Student: How does a helical binder grip a site where exposed strand backbone, which needs hydrogen-bond partners, lies among nonpolar and charged side chains? The target is the biopolymer transport protein ExbD/TolR from Stenotrophomonas.

Target sequence: MSVLVNAEGRYFINDQEVLRNDVESVKRTIVQVAGDDREQTVLLRADARTPYQAVVTVQDALGQLGFRRIAIATAPDVAQ

Starting minibinder, 78 residues: SSEEEKEKEVKESVLFILKIFRELVKRGLMKPEKAKKKVARNLLTLMELYGVSDELIEWINKQFDEFVEELKEIEKNQ

A model of the two together, with the target as the first chain:
């Protein structure tokens, strides 16, 4: 499962934007996407300009939901 | 450039992880012991996800050791 927190603090779960920009809405969307699977690795991507507290907030939310394998990474170079 | 791009992405992500948690500790938003645990788990998961070489593992372990020393210096000054 892929989670993106962009520089503006918007959240994407498997490239689908979470329109309500709050942690509880993000958690509900994560549960909808992951179903019962809590053993999968979550790749948490963020832009270098993303507020660090936002990244850690999402990581803590994933932990609260029972995900144990969480890797933080920079957004890949998708530019030309 | 698949293997070299993967290694570059891993290195950039390691440095990003360290920067995040260093800043949180510096600002008093996270205790050093919590930051060490979270960084260690993140680095381990990153290495498992990307499948890294022994040389890259050694580099990552060195970065983690340096991070631990940095946190001790921050704690002394707080």
């Amino acid at each position: 499962m892929s989670v993106l927190v962009n520089a503006e603090g918007r959240y994407f779960i498997n490239d689908q934007e979470v329109l309500r920009n709050d942690v509880e809405s993000v958690k509900r969307t994560i549960v909808q996407v992951a179903g019962d699977d809590r053993e999968q690795t979550v790749l948490l991507r963020a832009d270098a300009r993303t507020p660090y507290q936002a990244v850690v907030t999402v990581q803590d939310a994933l932990g609260q939901l029972g995900f144990r394998r969480i890797a933080i990474a920079t957004a890949p170079d998708v530019a030309q | 450039s698949s293997e070299e791009e993967k290694e570059k992405e891993v290195k950039e992500s390691v440095l990003f992880i360290l920067k995040i948690f260093r800043e949180l500790v510096k600002r008093g938003l996270m205790k050093p012991e919590k930051a060490k645990k979270k960084v260690a788990r993140n680095l381990l998961t990153l290495m498992e996800l990307y499948g890294v070489s022994d040389e890259l593992i050694e580099w990552i372990n060195k970065q983690f050791d340096e991070f631990v020393e940095e946190l001790k210096e921050i704690e002394k000054n707080q």

Tutor: It lays two helices across the target's strands and a neighboring helix, combining nonpolar packing, hydrogen bonds and salt bridges. All structures and binding changes here come from computation, not experiment.

Student: What happens with the binder mutant F21Y/N42D?

Tutor: F21 rests against target V56 and I72, while N42 touches I72 and hydrogen-bonds to its backbone. The pair gives a predicted loss, so the starting sequence remains the working design. Both new side chains bond to target Q59 instead, and binder K38 loses its salt bridge to target D60. Trading away the I72 contacts may be costly, though neither substitution can be blamed alone.

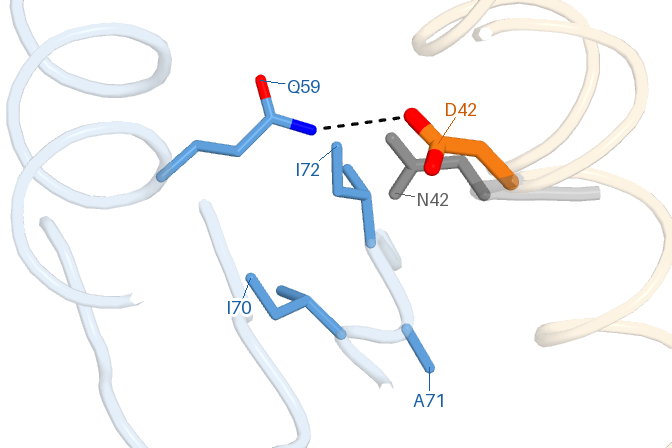
N42D near target Q59, I70 and I72, with the old side chain gray, the new one orange and target residues blue. Only one of the repeated predictions is pictured each time, with dashes for its possible hydrogen bonds; the text goes by what most predictions agree on, which may be fewer bonds.

Student: And E23Q/L46S?

Tutor: E23 leans on target Y52, and L46 on target A71. This mutant is expected to reduce affinity sharply. Q23 finds no lasting partner, S46 only grazes target A71 and I72, and binder F21 loses its packing. Small, polar serine probably leaves a nonpolar patch poorly covered, but Q23 may contribute.

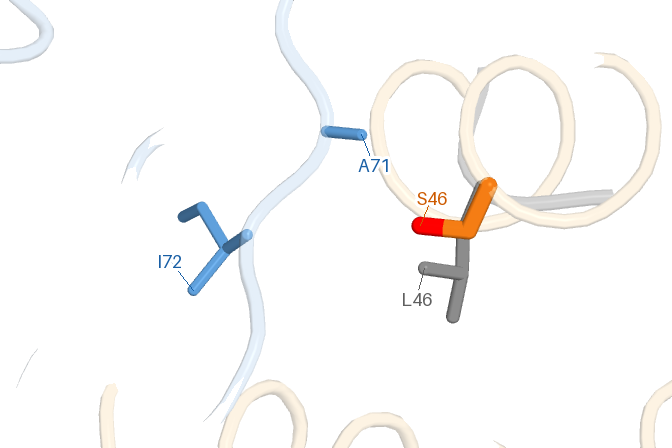
L46S beside target A71 and I72.

Student: What about E9Y/F16N?

Tutor: E9 forms a salt bridge with target R45, and F16 nestles among target A46, A48, I72, A73 and T74. The predicted effect is strongly negative. No reliable bound arrangement emerges, so the new contacts are unknown. Removing such a well-surrounded ring is a plausible cause, alongside removing the charge.

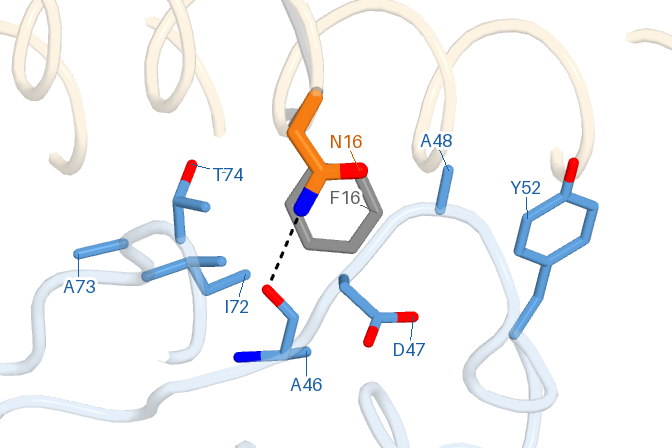
F16N amid target A46, A48, I72, A73 and T74.

Student: How does E12Y/F21M fare?

Tutor: E12 hardly reaches target T74, whereas F21 lies against target V56 and I72. There is a predicted loss. Y12 meets target P76, but M21 only brushes target Q59 and I72. Flexible methionine may fill this space less well than a ring, with the added contacts failing to compensate.

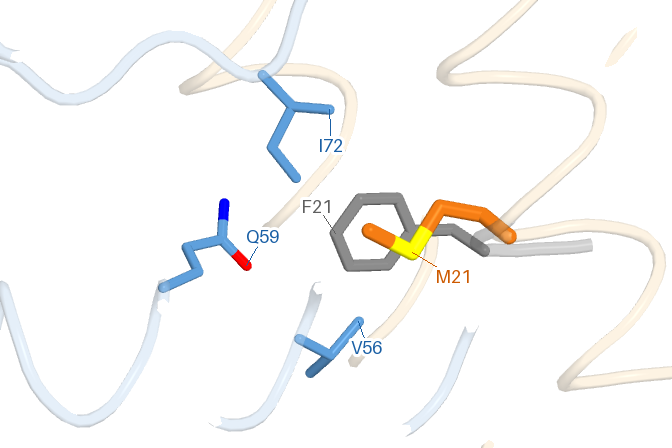
F21M near target V56, Q59 and I72.

Student: What does F16R/L46K do?

Tutor: F16 occupies the patch around target A46, A48 and I72, and L46 covers target A71. A large loss is predicted, and the binder cannot be placed with confidence. Both substitutions bring charge to nonpolar surfaces, where shedding water is probably expensive.

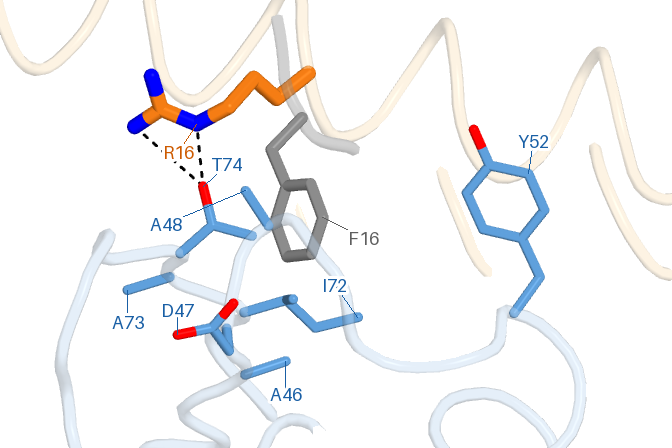
F16R with target A46, A48, Y52 and I72.

Student: And I17T/R27H?

Tutor: I17 sits against target I72, while R27 has no consistent partner. The pair is expected to enhance affinity and becomes the working design. H27 hydrogen-bonds to target Y52, and binder I20 reaches target V55. T17 scarcely meets I72, and binder F21 loses its packing. The contacts gained on the target helix may outweigh those surrendered, but the substitutions cannot be credited separately.

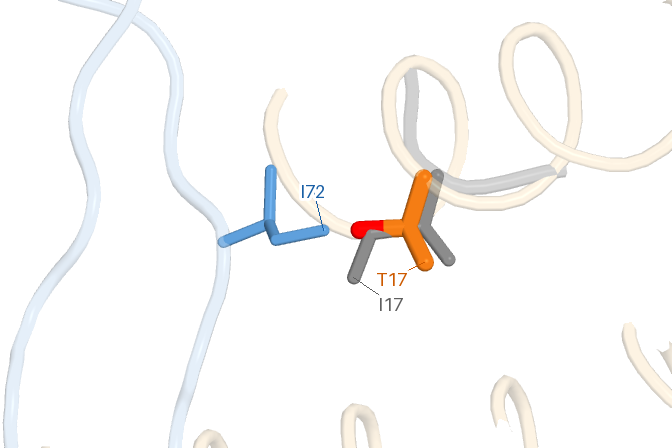
I17T beside target I72.

Student: What comes of E12Q/L46R?

Tutor: E12 skims target T74, and L46 rests on target A71. The predicted effect is strongly negative. Q12 remains peripheral, while R46 bonds to the backbone of target I72. Meanwhile, binder E9 loses its salt bridge and binder S13 its bond to the target T74 backbone. Accommodating a long, charged side chain may disturb the other helix, so a new hydrogen bond need not be a net benefit.

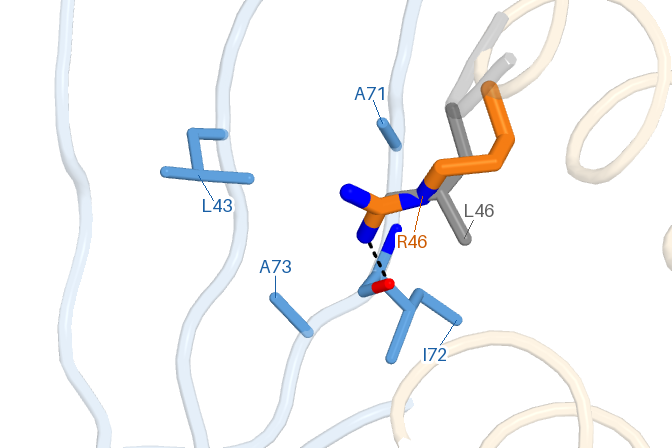
L46R near target L43, A71, I72 and A73.

Student: How about E12Q/L24I?

Tutor: E12 is just within reach of target T74, and L24 contacts target Y52 and V56. Predicted affinity is essentially unchanged, and the working design stays. Both new residues keep the old contacts. Since E12Q appears harmless here, L46R probably explains the previous loss.

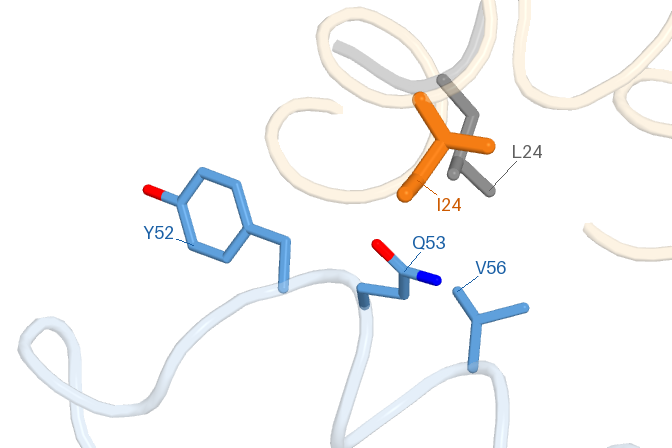
L24I with target Y52, Q53 and V56.

Student: What happens with S13I/L46M?

Tutor: S13 touches target A73 and bonds to the T74 backbone, while L46 meets target A71. The result is a large predicted loss, with no dependable model of the complex. Isoleucine lacks serine's hydroxyl and may crowd the strand, and methionine may fit differently from leucine. Either could matter.

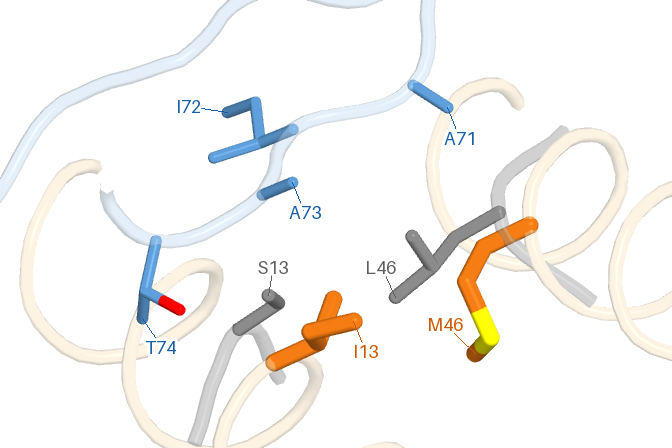
S13I/L46M along target A71, I72, A73 and T74.

Student: And L24A by itself?

Tutor: L24 presses against target Y52 and V56. Shortening it brings a predicted gain, and it joins the working design. A24 itself makes little contact, but binder H27 and L29 now settle against Y52, and binder F21 returns to target I72. A smaller side chain seems to let its neighbors approach more closely, which the similarly bulky isoleucine would not allow.

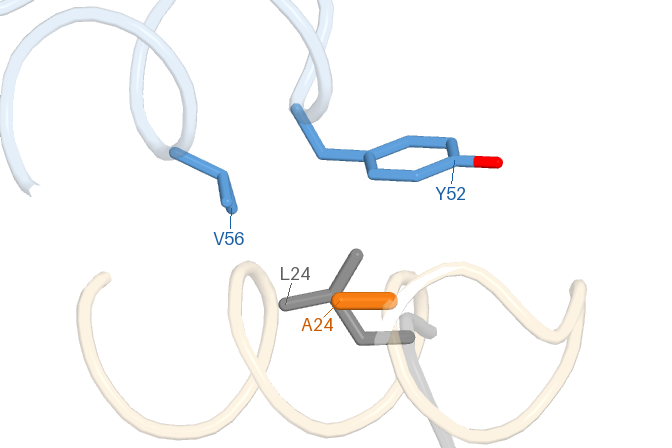
L24A beside target Y52 and V56.

Student: What does E9Q/N42F do?

Tutor: E9 pairs with target R45, and in the working design N42 bonds to target Q59. The predicted effect is positive, so both substitutions are carried forward. Q9 hydrogen-bonds to the backbone and side chain of target T74, and F42 spreads across target Q59, I70 and I72. Binder K38 switches from target D60 to Q59. Broader packing and new hydrogen bonds plausibly repay the lost salt bridges, though each substitution's share is unknown.

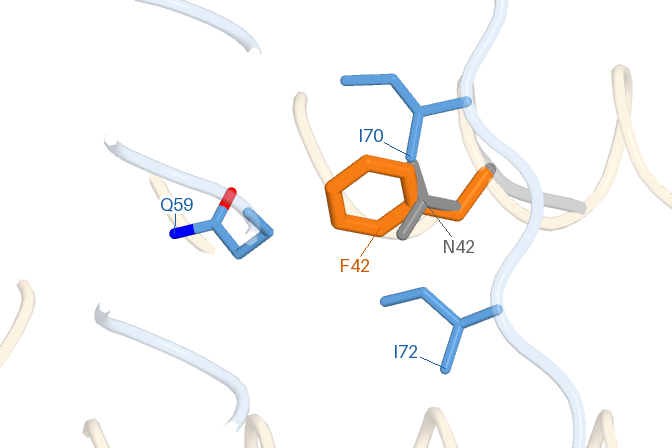
N42F with target Q59, I70 and I72.

Student: How does I20L/H27Y fare?

Tutor: I20 contacts target Y52 and V55, and H27 both lies against Y52 and bonds to it. This pair is expected to reduce affinity greatly. L20 keeps both partners, but Y27 is almost clear of Y52, and binder F16 loses target A48. The larger ring may be unable to reproduce histidine's geometry, although leucine's different branching could also shift the helix.

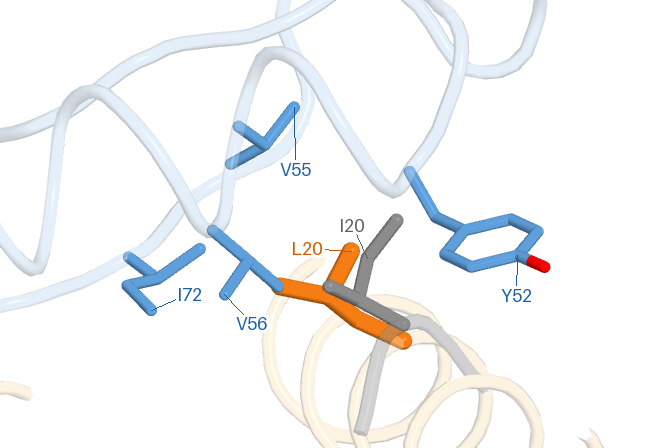
I20L among target Y52, V55, V56 and I72.

Student: What about K38N/L46I?

Tutor: K38 lies along target Q59 and hydrogen-bonds to it, while L46 covers target A71. A large loss is predicted. I46 retains A71, but N38 scarcely reaches Q59, and binder Q9 and S13 each lose a bond to target T74. Asparagine may be too short, or isoleucine's branching near the backbone may alter how the binder sits.

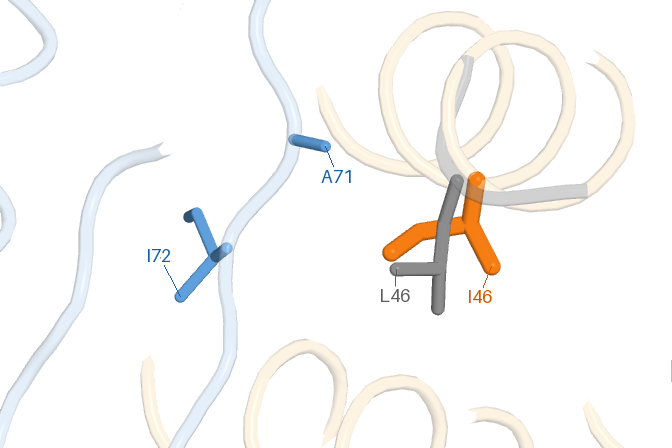
L46I beside target A71 and I72.

Student: And I20V/E23K?

Tutor: I20 meets target Y52 and V55, and E23 also touches Y52. The predicted effect is neutral, leaving the working design as it is. V20 and K23 preserve those contacts. Tolerance of the charge reversal suggests that binder position 23 acts mostly through its carbon chain.

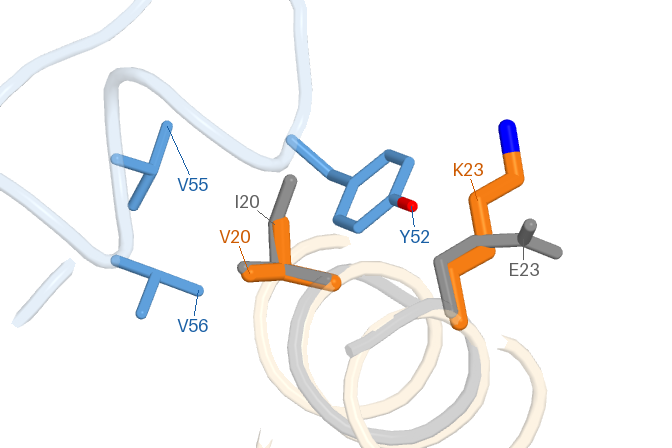
I20V/E23K near target Y52, V55 and V56.

Student: What happens with K38Y alone?

Tutor: K38 has both packing and a hydrogen bond with target Q59. The substitution is expected to reduce affinity substantially. Y38 still rests on Q59 but makes no bond, and binder L49 loses target T41. Lysine's flexible reach and terminal donor probably suit this spot better than a rigid ring.

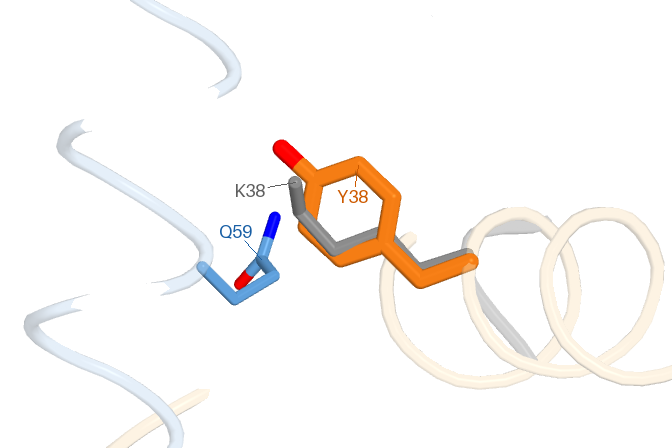
K38Y beside target Q59.

Student: How about F16Y/H27Y?

Tutor: F16 fits among target A46, A48, I72 and T74, while H27 engages target Y52. The predicted loss is large, and the complex is too uncertain to read contacts from. An added hydroxyl may suit the nonpolar patch poorly. However, H27Y also appears in another strongly unfavorable mutant, so F16Y cannot be singled out.

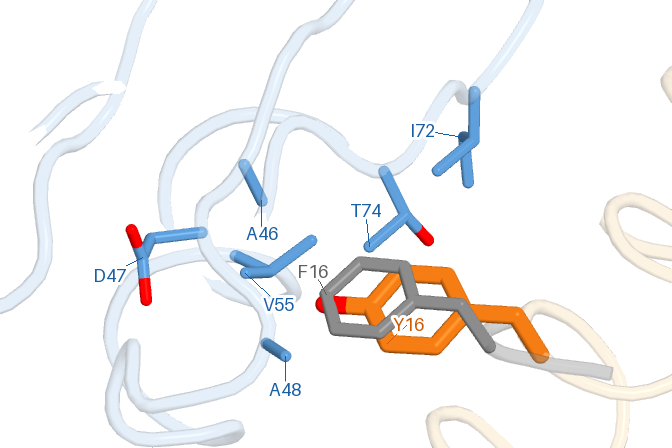
F16Y amid target A46, A48, I72 and T74.

Student: And E12R?

Tutor: E12 has only glancing contact with target T74. Predicted affinity stays about level, and the substitution is not kept. R12 is just as marginal, which probably explains why its charge matters little.

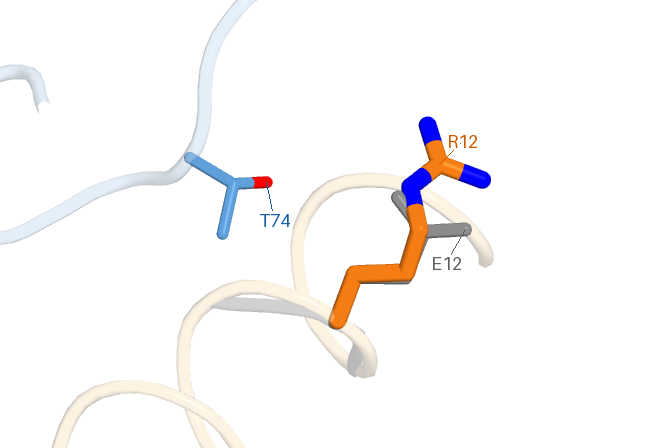
E12R near target T74.

Student: Which design comes out best overall?

Tutor: The working design carrying E9Q/I17T/L24A/R27H/N42F, with a confidently modelled interface and a large predicted gain over the start.

Its sequence: SSEEEKEKQVKESVLFTLKIFREAVKHGLMKPEKAKKKVARFLLTLMELYGVSDELIEWINKQFDEFVEELKEIEKNQ

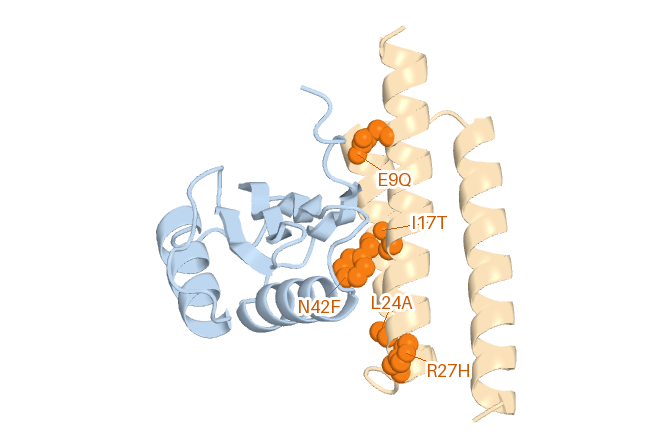
The whole final complex, with the target pale blue, the binder pale orange and side chains that differ from the start as orange spheres.

Student: So what does this target want from a binder?

Tutor: The predictions favor nonpolar cover for the strands: binder F16 among target A46, A48 and I72, binder F21 and F42 around target I72 and Q59, and binder L46 on target A71. Every mutant replacing F16 or L46 brings a large predicted loss, though each carries a second substitution. Binder T45 and L49 extend the packing and binder E48 pairs with target R69, but these positions are untested.

The favored polar partners are binder Q9 and a small S13 at target T74, binder H27 at target Y52, and a long, flexible donor, binder K38, at target Q59. Facing the target helix, the models prefer alanine at binder position 24 and accept isoleucine or valine at 20, while 12 and 23 tolerate either charge.

On the binder, the predictions argue against polar or charged residues at 16 and 46, tyrosine at 38 and, less certainly, tyrosine at 27, bulk at 13 or replacing F21. They also favor judging each side chain by its effect on the whole interface, since giving up one contact can let others form.